Designing a minibinder for a CT398-like coiled coil

The site on this target, a CT398-like coiled coil hairpin domain-containing protein from Planctomycetia, poses a problem of mixed chemistry. Its helices present a strip of leucine and isoleucine among acidic side chains, so a binder must cover greasy surface while accommodating negative charge. Every structure and effect on binding described here comes from computational prediction, not measurement.

Target sequence: MSSVTSALRECHRLRVHLRNLQAEIDRGPRVLKGYQDDLDAARQAHKDHHDGITKLKLKQREDEGALKQTEARLTKIEEQLPGLTVQKEYTAKQHEIEMARTKKGELEDAILATITELEEKTAAVPAVEQAWAQAQADFKQLQLEAAERIAGMKADQIACTAELAKIEATLPPNVKKTYDSIVKVKGADAFAAAKARVCQGCRLSITEGQFLELTQGTFRTCGSCGKMLYPVE

Starting binder, 85 residues: MSERAKELRRRFEEFQKTVSPSESLKEIVQRFLGTVDDLNFSDIVEIYSLFYQFLKNNPRFNTEESFKEFGELMQEALKEMRKRR

This is the structural model for those sequences.
Amino acid sequence: MSSVTSALRECHRLRVHLRNLQAEIDRGPRVLKGYQDDLDAARQAHKDHHDGITKLKLKQREDEGALKQTEARLTKIEEQLPGLTVQKEYTAKQHEIEMARTKKGELEDAILATITELEEKTAAVPAVEQAWAQAQADFKQLQLEAAERIAGMKADQIACTAELAKIEATLPPNVKKTYDSIVKVKGADAFAAAKARVCQGCRLSITEGQFLELTQGTFRTCGSCGKMLYPVE
Amino acid sequence: MSERAKELRRRFEEFQKTVSPSESLKEIVQRFLGTVDDLNFSDIVEIYSLFYQFLKNNPRFNTEESFKEFGELMQEALKEMRKRR
């Protein structure tokens, strides 16, 4: 319970936990950026739909104006046709009529196609508004959940750091000096379990006498990897 | 709104009451178009709007397939109007 090896086992557990907590906290900004990117994509999709409607309305107005101009031109040309007595003039005027009729048909086709697409996009607006509202609600919830997780992990870090300091204070001065030097280099990797006379850090055997010392609570490092050992049954 | 467009809306409201559950979309559209004398482009635009709402409000026809068929029928109506002027 109060042996050096029992303290090392607890220090190992606590230092691994602190490392894992810090890694999770350090991922926080990347996770939050991902939430923001998703919201930005949803914002753009919402804007693109409404911009598309605006563009179609403008195109419809432009084409309707051009259609009215073409219809007026046709009316005027057709009023002139009965008064022509020269065959070349009559034939030329008929050609003008055919060209204007072709343009009129093209404008009519374009207007109907535009109206078709505009009706489809306008009918989709309630769904587009709902999707945008849902994306905003999801983003808000994800931010709150992330903040709560980070706050909880930071509180756990504080508690874990305090418990670690308490256990480290129980180490004899000569052990603490060695402990501090190894931890400075290896951090949470400064420790290894010794199970069945095998160092779990490097998977190499230790001697029977070395393992017996560990079970008796004697401070020992692995001769191969340098990690501080504690026995595990 | 023109007097002609108002008359088309009134006639379409009454026409809807005559639609049979067994009529296809094609039959319904062609039957209404057949009631319109001297069909012009502005009529086609108004009729498109009226039928679009009819399709949206009728579960039988509120499908992608029905809207595609409707669009094709109205394009055909526009082409037929052009041939007869």
């Amino acid at each position: 319970m109060s042996s050096v090896t029992s303290a090392l086992r607890e220090c190992h557990r606590l230092r691994v936990h602190l490392r894992n907590l810090q890694a999770e906290i350090d991922r926080g900004p990347r996770v939050l950026k991902g939430y923001q990117d998703d919201l930005d994509a949803a914002r753009q999709a919402h804007k693109d739909h409404h911009d598309g409607i605006t563009k179609l309305k403008l195109k419809q107005r432009e084409d309707e104006g051009a259609l009215k101009q073409t219809e007026a031109r046709l009316t005027k040309i057709e009023e002139q046709l009965p008064g022509l007595t020269v065959q070349k003039e009559y034939t030329a005027k008929q050609h003008e009529i055919e060209m204007a009729r072709t343009k009129k048909g093209e404008l009519e086709d374009a207007i109907l196609a535009t109206i078709t697409e505009l009706e489809e996009k306008t009918a989709a607006v309630p769904a587009v508004e709902q999707a945008w509202a849902q994306a905003q609600a999801d983003f808000k919830q994800l931010q709150l959940e992330a903040a709560e997780r980070i706050a909880g992990m930071k509180a756990d870090q504080i508690a874990c750091t305090a418990e670690l300091a308490k256990i480290e204070a129980t180490l004899p001065p000569n052990v603490k000096k060695t402990y501090d030097s190894i931890v400075k280099v290896k951090g949470a990797d400064a420790f290894a379990a010794a199970k069945a006379r095998v160092c779990q850090g490097c998977r190499l055997s230790i001697t029977e006498g070395q393992f017996l010392e560990l079970t008796q609570g004697t401070f020992r490092t692995c001769g191969s990897c340098g990690k501080m050992l504690y026995p595990v049954e | 709104m023109s007097e002609r467009a108002k008359e088309l809306r009134r006639r379409f409201e009454e026409f809807q009451k005559t639609v049979s559950p067994s009529e296809s979309l094609k039959e319904i559209v062609q039957r209404f178009l057949g009631t319109v004398d001297d069909l012009n482009f502005s009529d086609i635009v108004e009729i498109y709007s009226l039928f679009y709402q009819f399709l949206k409000n009728n579960p039988r026809f509120n499908t992608e397939e029905s809207f595609k068929e409707f669009g094709e029928l109205m394009q055909e109506a526009l082409k037929e109007m052009r041939k007869r002027r």

The binder docks through helices 3 and 4. From helix 3, Phe41, Ile44, Val45 and Tyr48 cover the target's Leu67, Ile111, Leu112 and Ile115, and Tyr48 also hydrogen bonds to target Thr116. From helix 4, Arg82 forms salt bridges with target Glu108 and Asp109. Each step alters the incumbent, the best design so far, and is compared with it.

With Y52F/K56R, the overall complex seems more tightly bound in the prediction. Both positions lie on binder helix 3. Tyr52 hydrogen bonds to the backbone of target Glu119, whereas Phe52, lacking the hydroxyl, lies against Ile115, Thr116 and Glu119. Lys56 only grazes target Ala123, but Arg56 forms a salt bridge with Glu119. The binder shifts, bringing its Phe41 onto target Leu112 and its Phe67 onto Glu119, while Tyr48 loses its hydrogen bond. Better nonpolar coverage and the new charge pair plausibly outweigh that loss, though their shares cannot be separated. Both changes enter the incumbent.

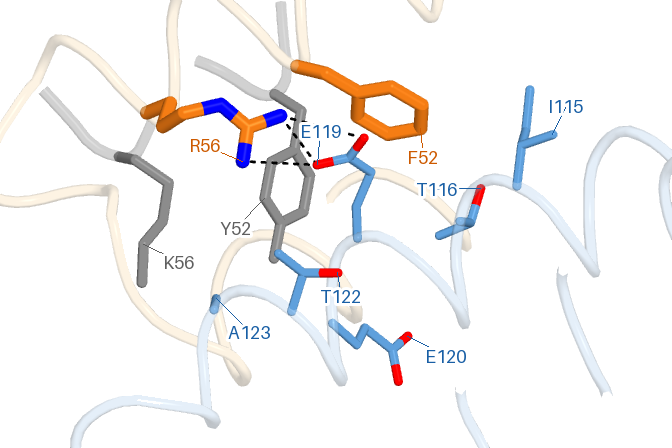
Y52F/K56R beside target Ile115, Thr116, Glu119 and Ala123, with old side chains in gray, new ones in orange and target residues in blue. The close-ups each come from a single predicted structure, whose polar contacts are dashed; the text counts only contacts that most of the models share.

F52K/K68N is likely a setback for predicted binding. Binder Lys52 still meets target Glu119 but forms no salt bridge, and gives up the ring's contacts with Ile115 and Thr116. On helix 4, Lys68 and Asn68 alike only brush target Glu120. Binder Phe41 leaves Leu112 and Phe67 leaves Glu119, so lost packing is the likelier cause. The incumbent stays.

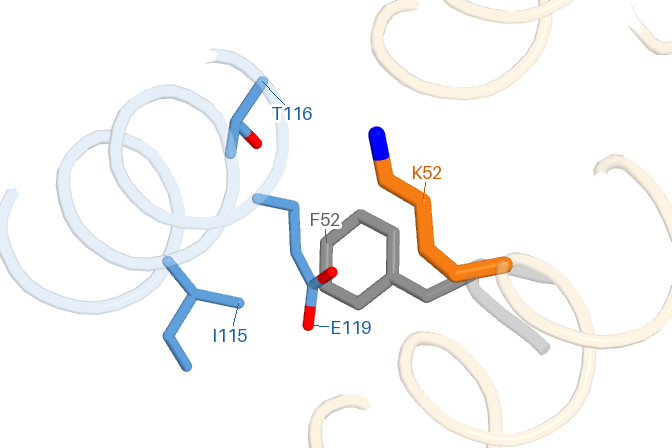
F52K with target Ile115, Thr116 and Glu119.

In this binder, F41R/E64I is predicted to reduce binding sharply. In the incumbent, Phe41 rests among target Leu67, Glu108, Ile111 and Leu112, while Glu64 of helix 4 sits by the like-charged target Glu120. The variant cannot be placed reliably, so its contacts are unknown. Putting a charge into the largely greasy patch around binder position 41 is a plausible cause, and the pair is dropped.

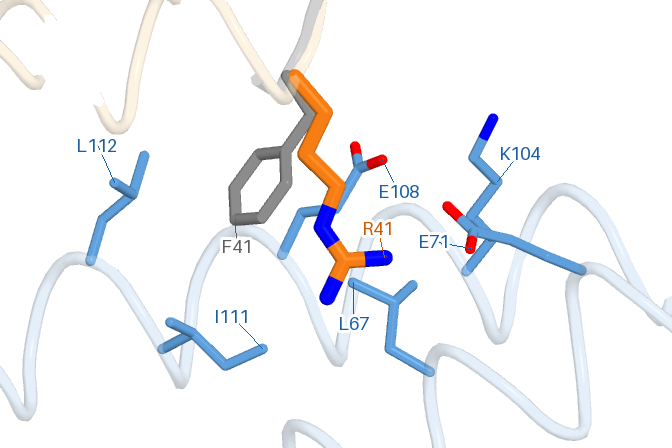
F41R, overlaid on the earlier pose, with target Leu67, Glu108, Ile111 and Leu112.

As for F52Y/R56Y, the modelled binder holds the target far more loosely. Binder Tyr52 lies against target Glu119 and Glu120 instead of reaching Ile115, and Tyr56 trades the Glu119 salt bridge for contact with Ala123. The binder moves, and its Tyr48 regains the hydrogen bond to target Thr116, which apparently cannot make up for the losses. Neither change is kept.

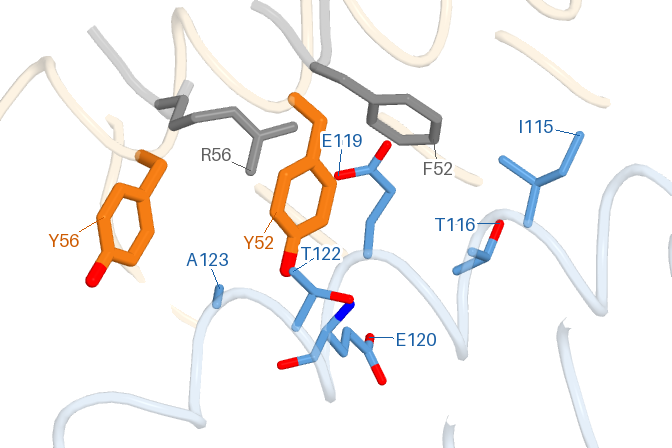
F52Y/R56Y with target Ile115, Glu119, Glu120 and Ala123.

What F41I/F52Y produces is weaker predicted binding. Binder Ile41 keeps target Leu67, Glu108 and Ile111 but misses Leu112, and Tyr52 slides toward Glu120 and Ala123. In the shifted complex, binder Ile44 also leaves Leu112 and the Arg56 salt bridge breaks, even though neither residue is changed. A less well covered Leu112 may be part of the cost. The incumbent stands.

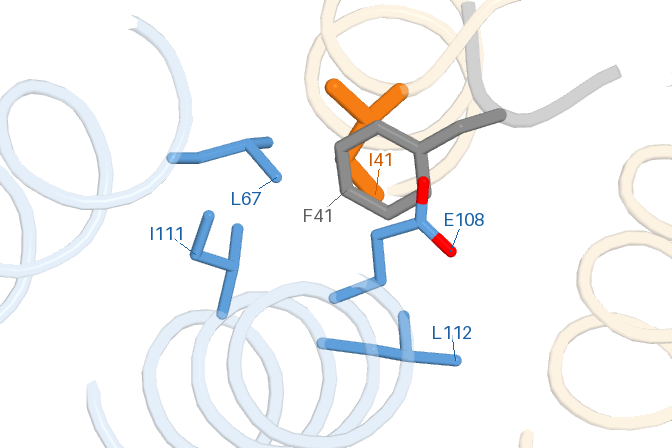
F41I with target Leu67, Glu108, Ile111 and Leu112.

I44Q/E64D is likely on par with the incumbent in predicted binding. Binder Gln44 only skims target Leu112, which Ile44 presses against, and the shorter Asp64 draws back from the like charge of target Glu120. A small loss of packing may cancel a small relief of repulsion, or neither may matter much. The pair is not adopted.

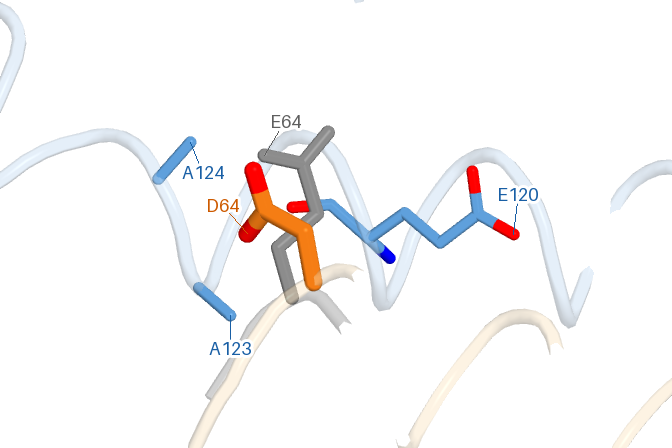
E64D with target Glu120, Ala123 and Ala124.

With F41L/F67Q, the predicted complex seems far more loosely bound. The pair removes an aromatic ring from each end of the binder's interface: Phe41 by target Leu67 and Ile111, and Phe67 of helix 4 across Glu119, Glu120 and Ala123. No dependable docking emerges. The smaller leucine and polar glutamine presumably cannot replace those broad surfaces, so both rings stay.

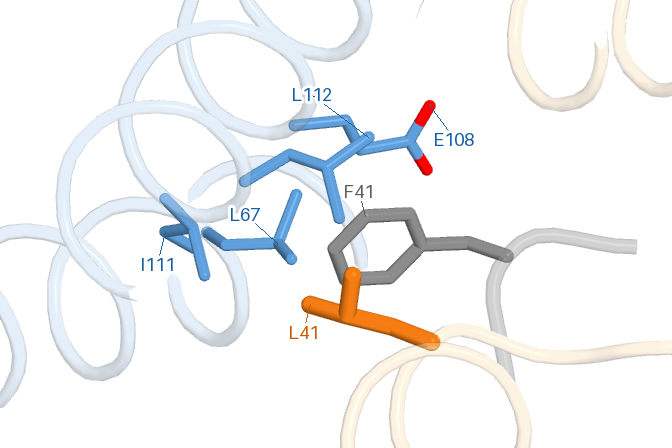
F41L with target Leu67, Glu108, Ile111 and Leu112.

F41Y/R56V is likely a large setback for modelled affinity, and its placement on the target is uncertain. Tyrosine keeps the ring at binder position 41 but adds a hydroxyl that would need a polar partner, while Val56 cannot form the salt bridge to target Glu119. Either could be responsible, and both are discarded.

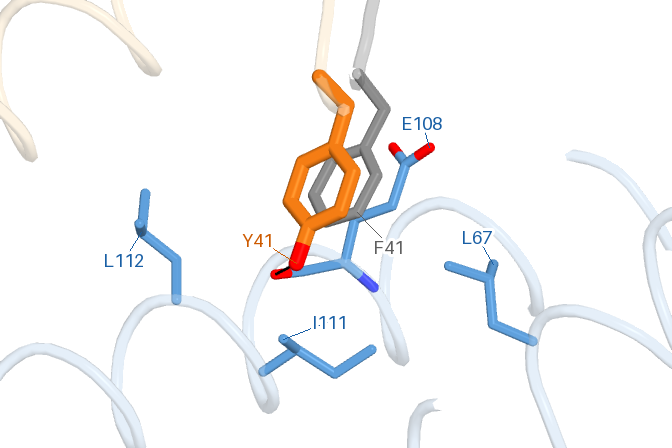
F41Y with target Leu67, Glu108, Ile111 and Leu112.

In this binder, Y48R/F52R reduces predicted binding. Both new arginines form salt bridges with target Glu119, and Arg48 hydrogen bonds to Thr116. The price is the contact of binder Tyr48 with target Leu112 and Ile115, and of Phe52 with Ile115. Even on this acidic surface, extra charge pairs appear to be worth less than covering the hydrophobic strip. The incumbent is unchanged.

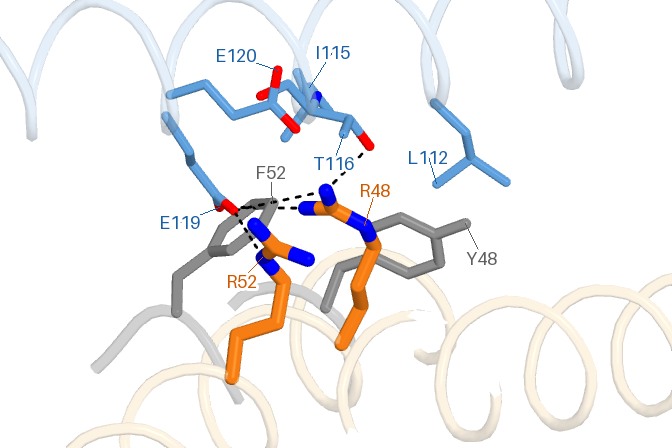
Y48R/F52R with target Leu112, Ile115, Thr116 and Glu119.

Given F41M/F52Y, the binder is expected to hold the target more loosely. Like isoleucine, methionine at binder position 41 reaches target Leu67, Glu108 and Ile111 but not Leu112. The binder again shifts, its Tyr52 leaves target Ile115, and its Arg56 parts from Glu119. That this recurs with different residues at 41 suggests the shared Tyr52 contributes. The pair is set aside.

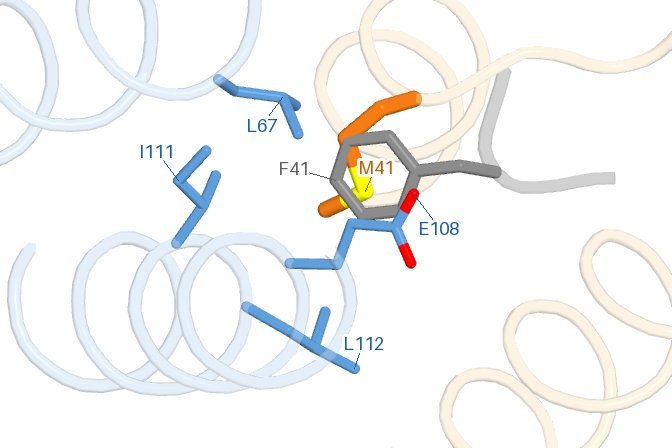
F41M with target Leu67, Glu108, Ile111 and Leu112.

What F41A/V45Y produces is much weaker predicted binding, with no trustworthy arrangement of the complex. Alanine strips binder position 41 of its ring. One turn along helix 3, bulky tyrosine replaces Val45, which lightly touches target Leu112 in the incumbent. An emptied patch, crowding, or both could explain the result, and neither change goes forward.

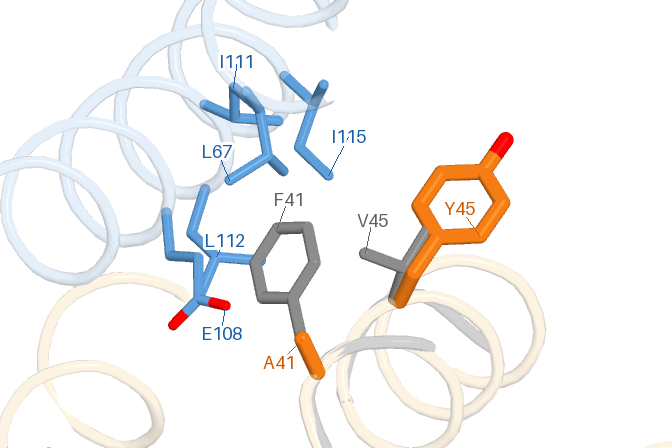
F41A/V45Y, overlaid on the earlier pose, with target Leu67, Ile111, Leu112 and Ile115.

R56K/F67A likely makes a far poorer binder than the incumbent, by the prediction. Binder Lys56 keeps the positive charge but hardly reaches target Glu119, so the salt bridge goes. Binder Ala67 stays near Glu119 and Glu120 but loses Ala123. Arginine's reach and phenylalanine's bulk may both help secure this end of the site, and both are retained.

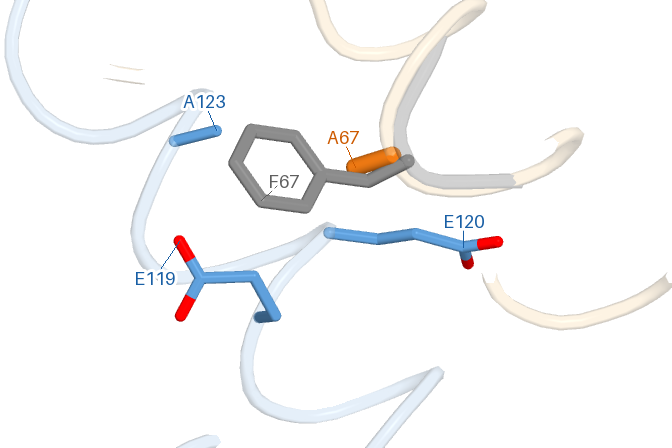
F67A with target Glu119, Glu120 and Ala123.

With F41V/I44L, the complex seems much more loosely bound in the model, which finds no convincing fit. Binder Phe41 and Ile44 both contact target Leu112 in the incumbent. Their replacements are still hydrophobic, but valine is much smaller than phenylalanine and leucine branches differently from isoleucine, so greasiness alone appears insufficient. The incumbent remains.

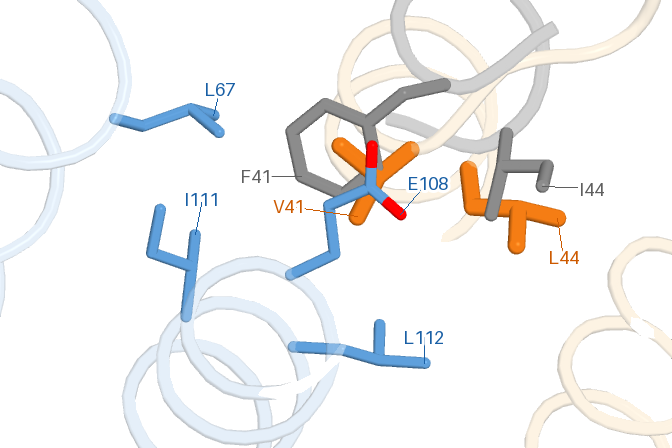
F41V/I44L with target Leu67, Glu108, Ile111 and Leu112.

V45D/L78M is likely a major setback for computed binding, again without a reliable docking. Binder Val45 and Leu78, on helices 3 and 4, make only glancing contact with target Leu112, so their contacts do little to explain the drop. Aspartate may be costly beside a leucine on an already acidic surface, or the pair may disturb the binder's own packing. It is not kept.

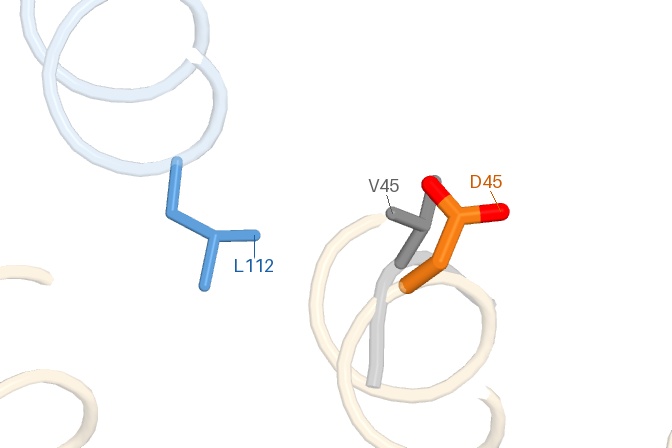
V45D, overlaid on the earlier pose, with target Leu112.

In this binder, E64P/Q75M is predicted to boost binding. Binder Pro64 removes the negative charge beside target Glu120 and nestles against Glu120, Ala123 and Ala124. It lies near the start of helix 4, where proline is generally tolerated. Further along that helix, Met75 settles against target Asp109 and Leu112, which Gln75 only brushes. Less repulsion and more nonpolar contact are plausible reasons, though neither change is tested alone. Both join the incumbent.

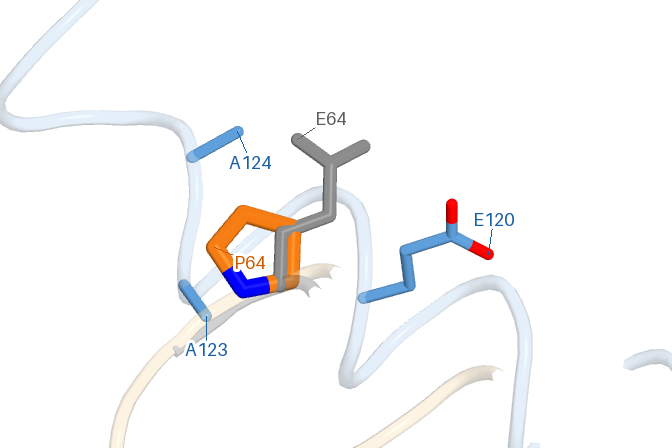
E64P with target Glu120, Ala123 and Ala124.

As for F41L/R82L, the binder is expected to hold the target far more loosely, and it cannot be positioned with confidence. Leucine again replaces the ring at binder position 41, while Leu82 cannot make the salt bridge that Arg82 forms with target Asp109. Both changes plausibly weaken the same end of the interface, and neither is adopted.

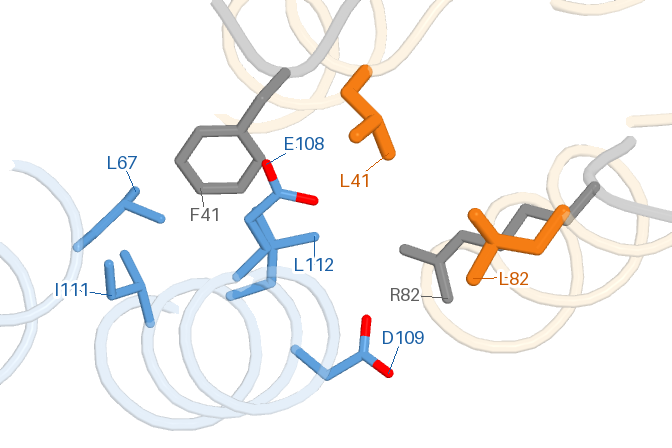
F41L/R82L, overlaid on the earlier pose, with target Leu67, Glu108, Asp109, Ile111 and Leu112.

The best design overall carries Y52F/K56R/E64P/Q75M. It is predicted to bind far better than the starting binder, and its interface is modelled with confidence.

Final binder: MSERAKELRRRFEEFQKTVSPSESLKEIVQRFLGTVDDLNFSDIVEIYSLFFQFLRNNPRFNTPESFKEFGELMMEALKEMRKRR

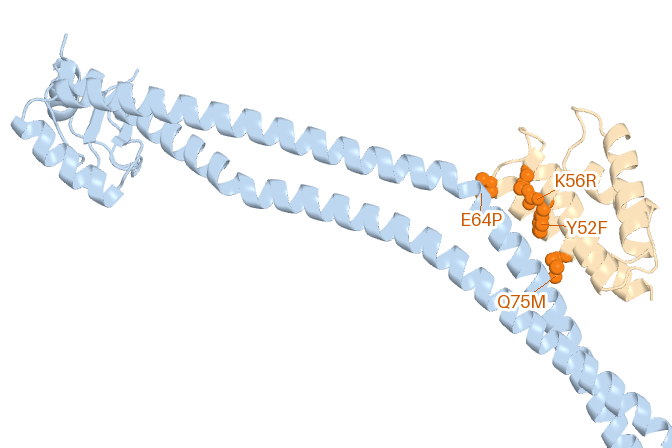
The whole final complex, with the target in pale blue, the binder in pale orange and side chains that differ from the start as orange spheres.

The predictions favor a binder that covers the hydrophobic strip with aromatic rings: Phe41 over target Leu67, Ile111 and Leu112, Tyr48 over Leu112 and Ile115, and Phe52 over Ile115 and Thr116. Every variant replacing Phe41 fares worse, although each carries a second change. Binder Met75 and Ile44 add nonpolar contact at target Leu112, with position 44 appearing to tolerate glutamine. Near target Glu120 and Ala123, the favored binder residues are a bulky Phe67 and a compact, uncharged Pro64. Positive charge seems best placed at the edges, with binder Arg56 meeting target Glu119 and Arg82 meeting Asp109. The predictions argue against shrinking the rings, putting charges at binder positions 41, 45, 48 or 52, restoring the hydroxyl at 52, or pursuing a hydrogen bond to target Thr116 at the expense of nonpolar packing.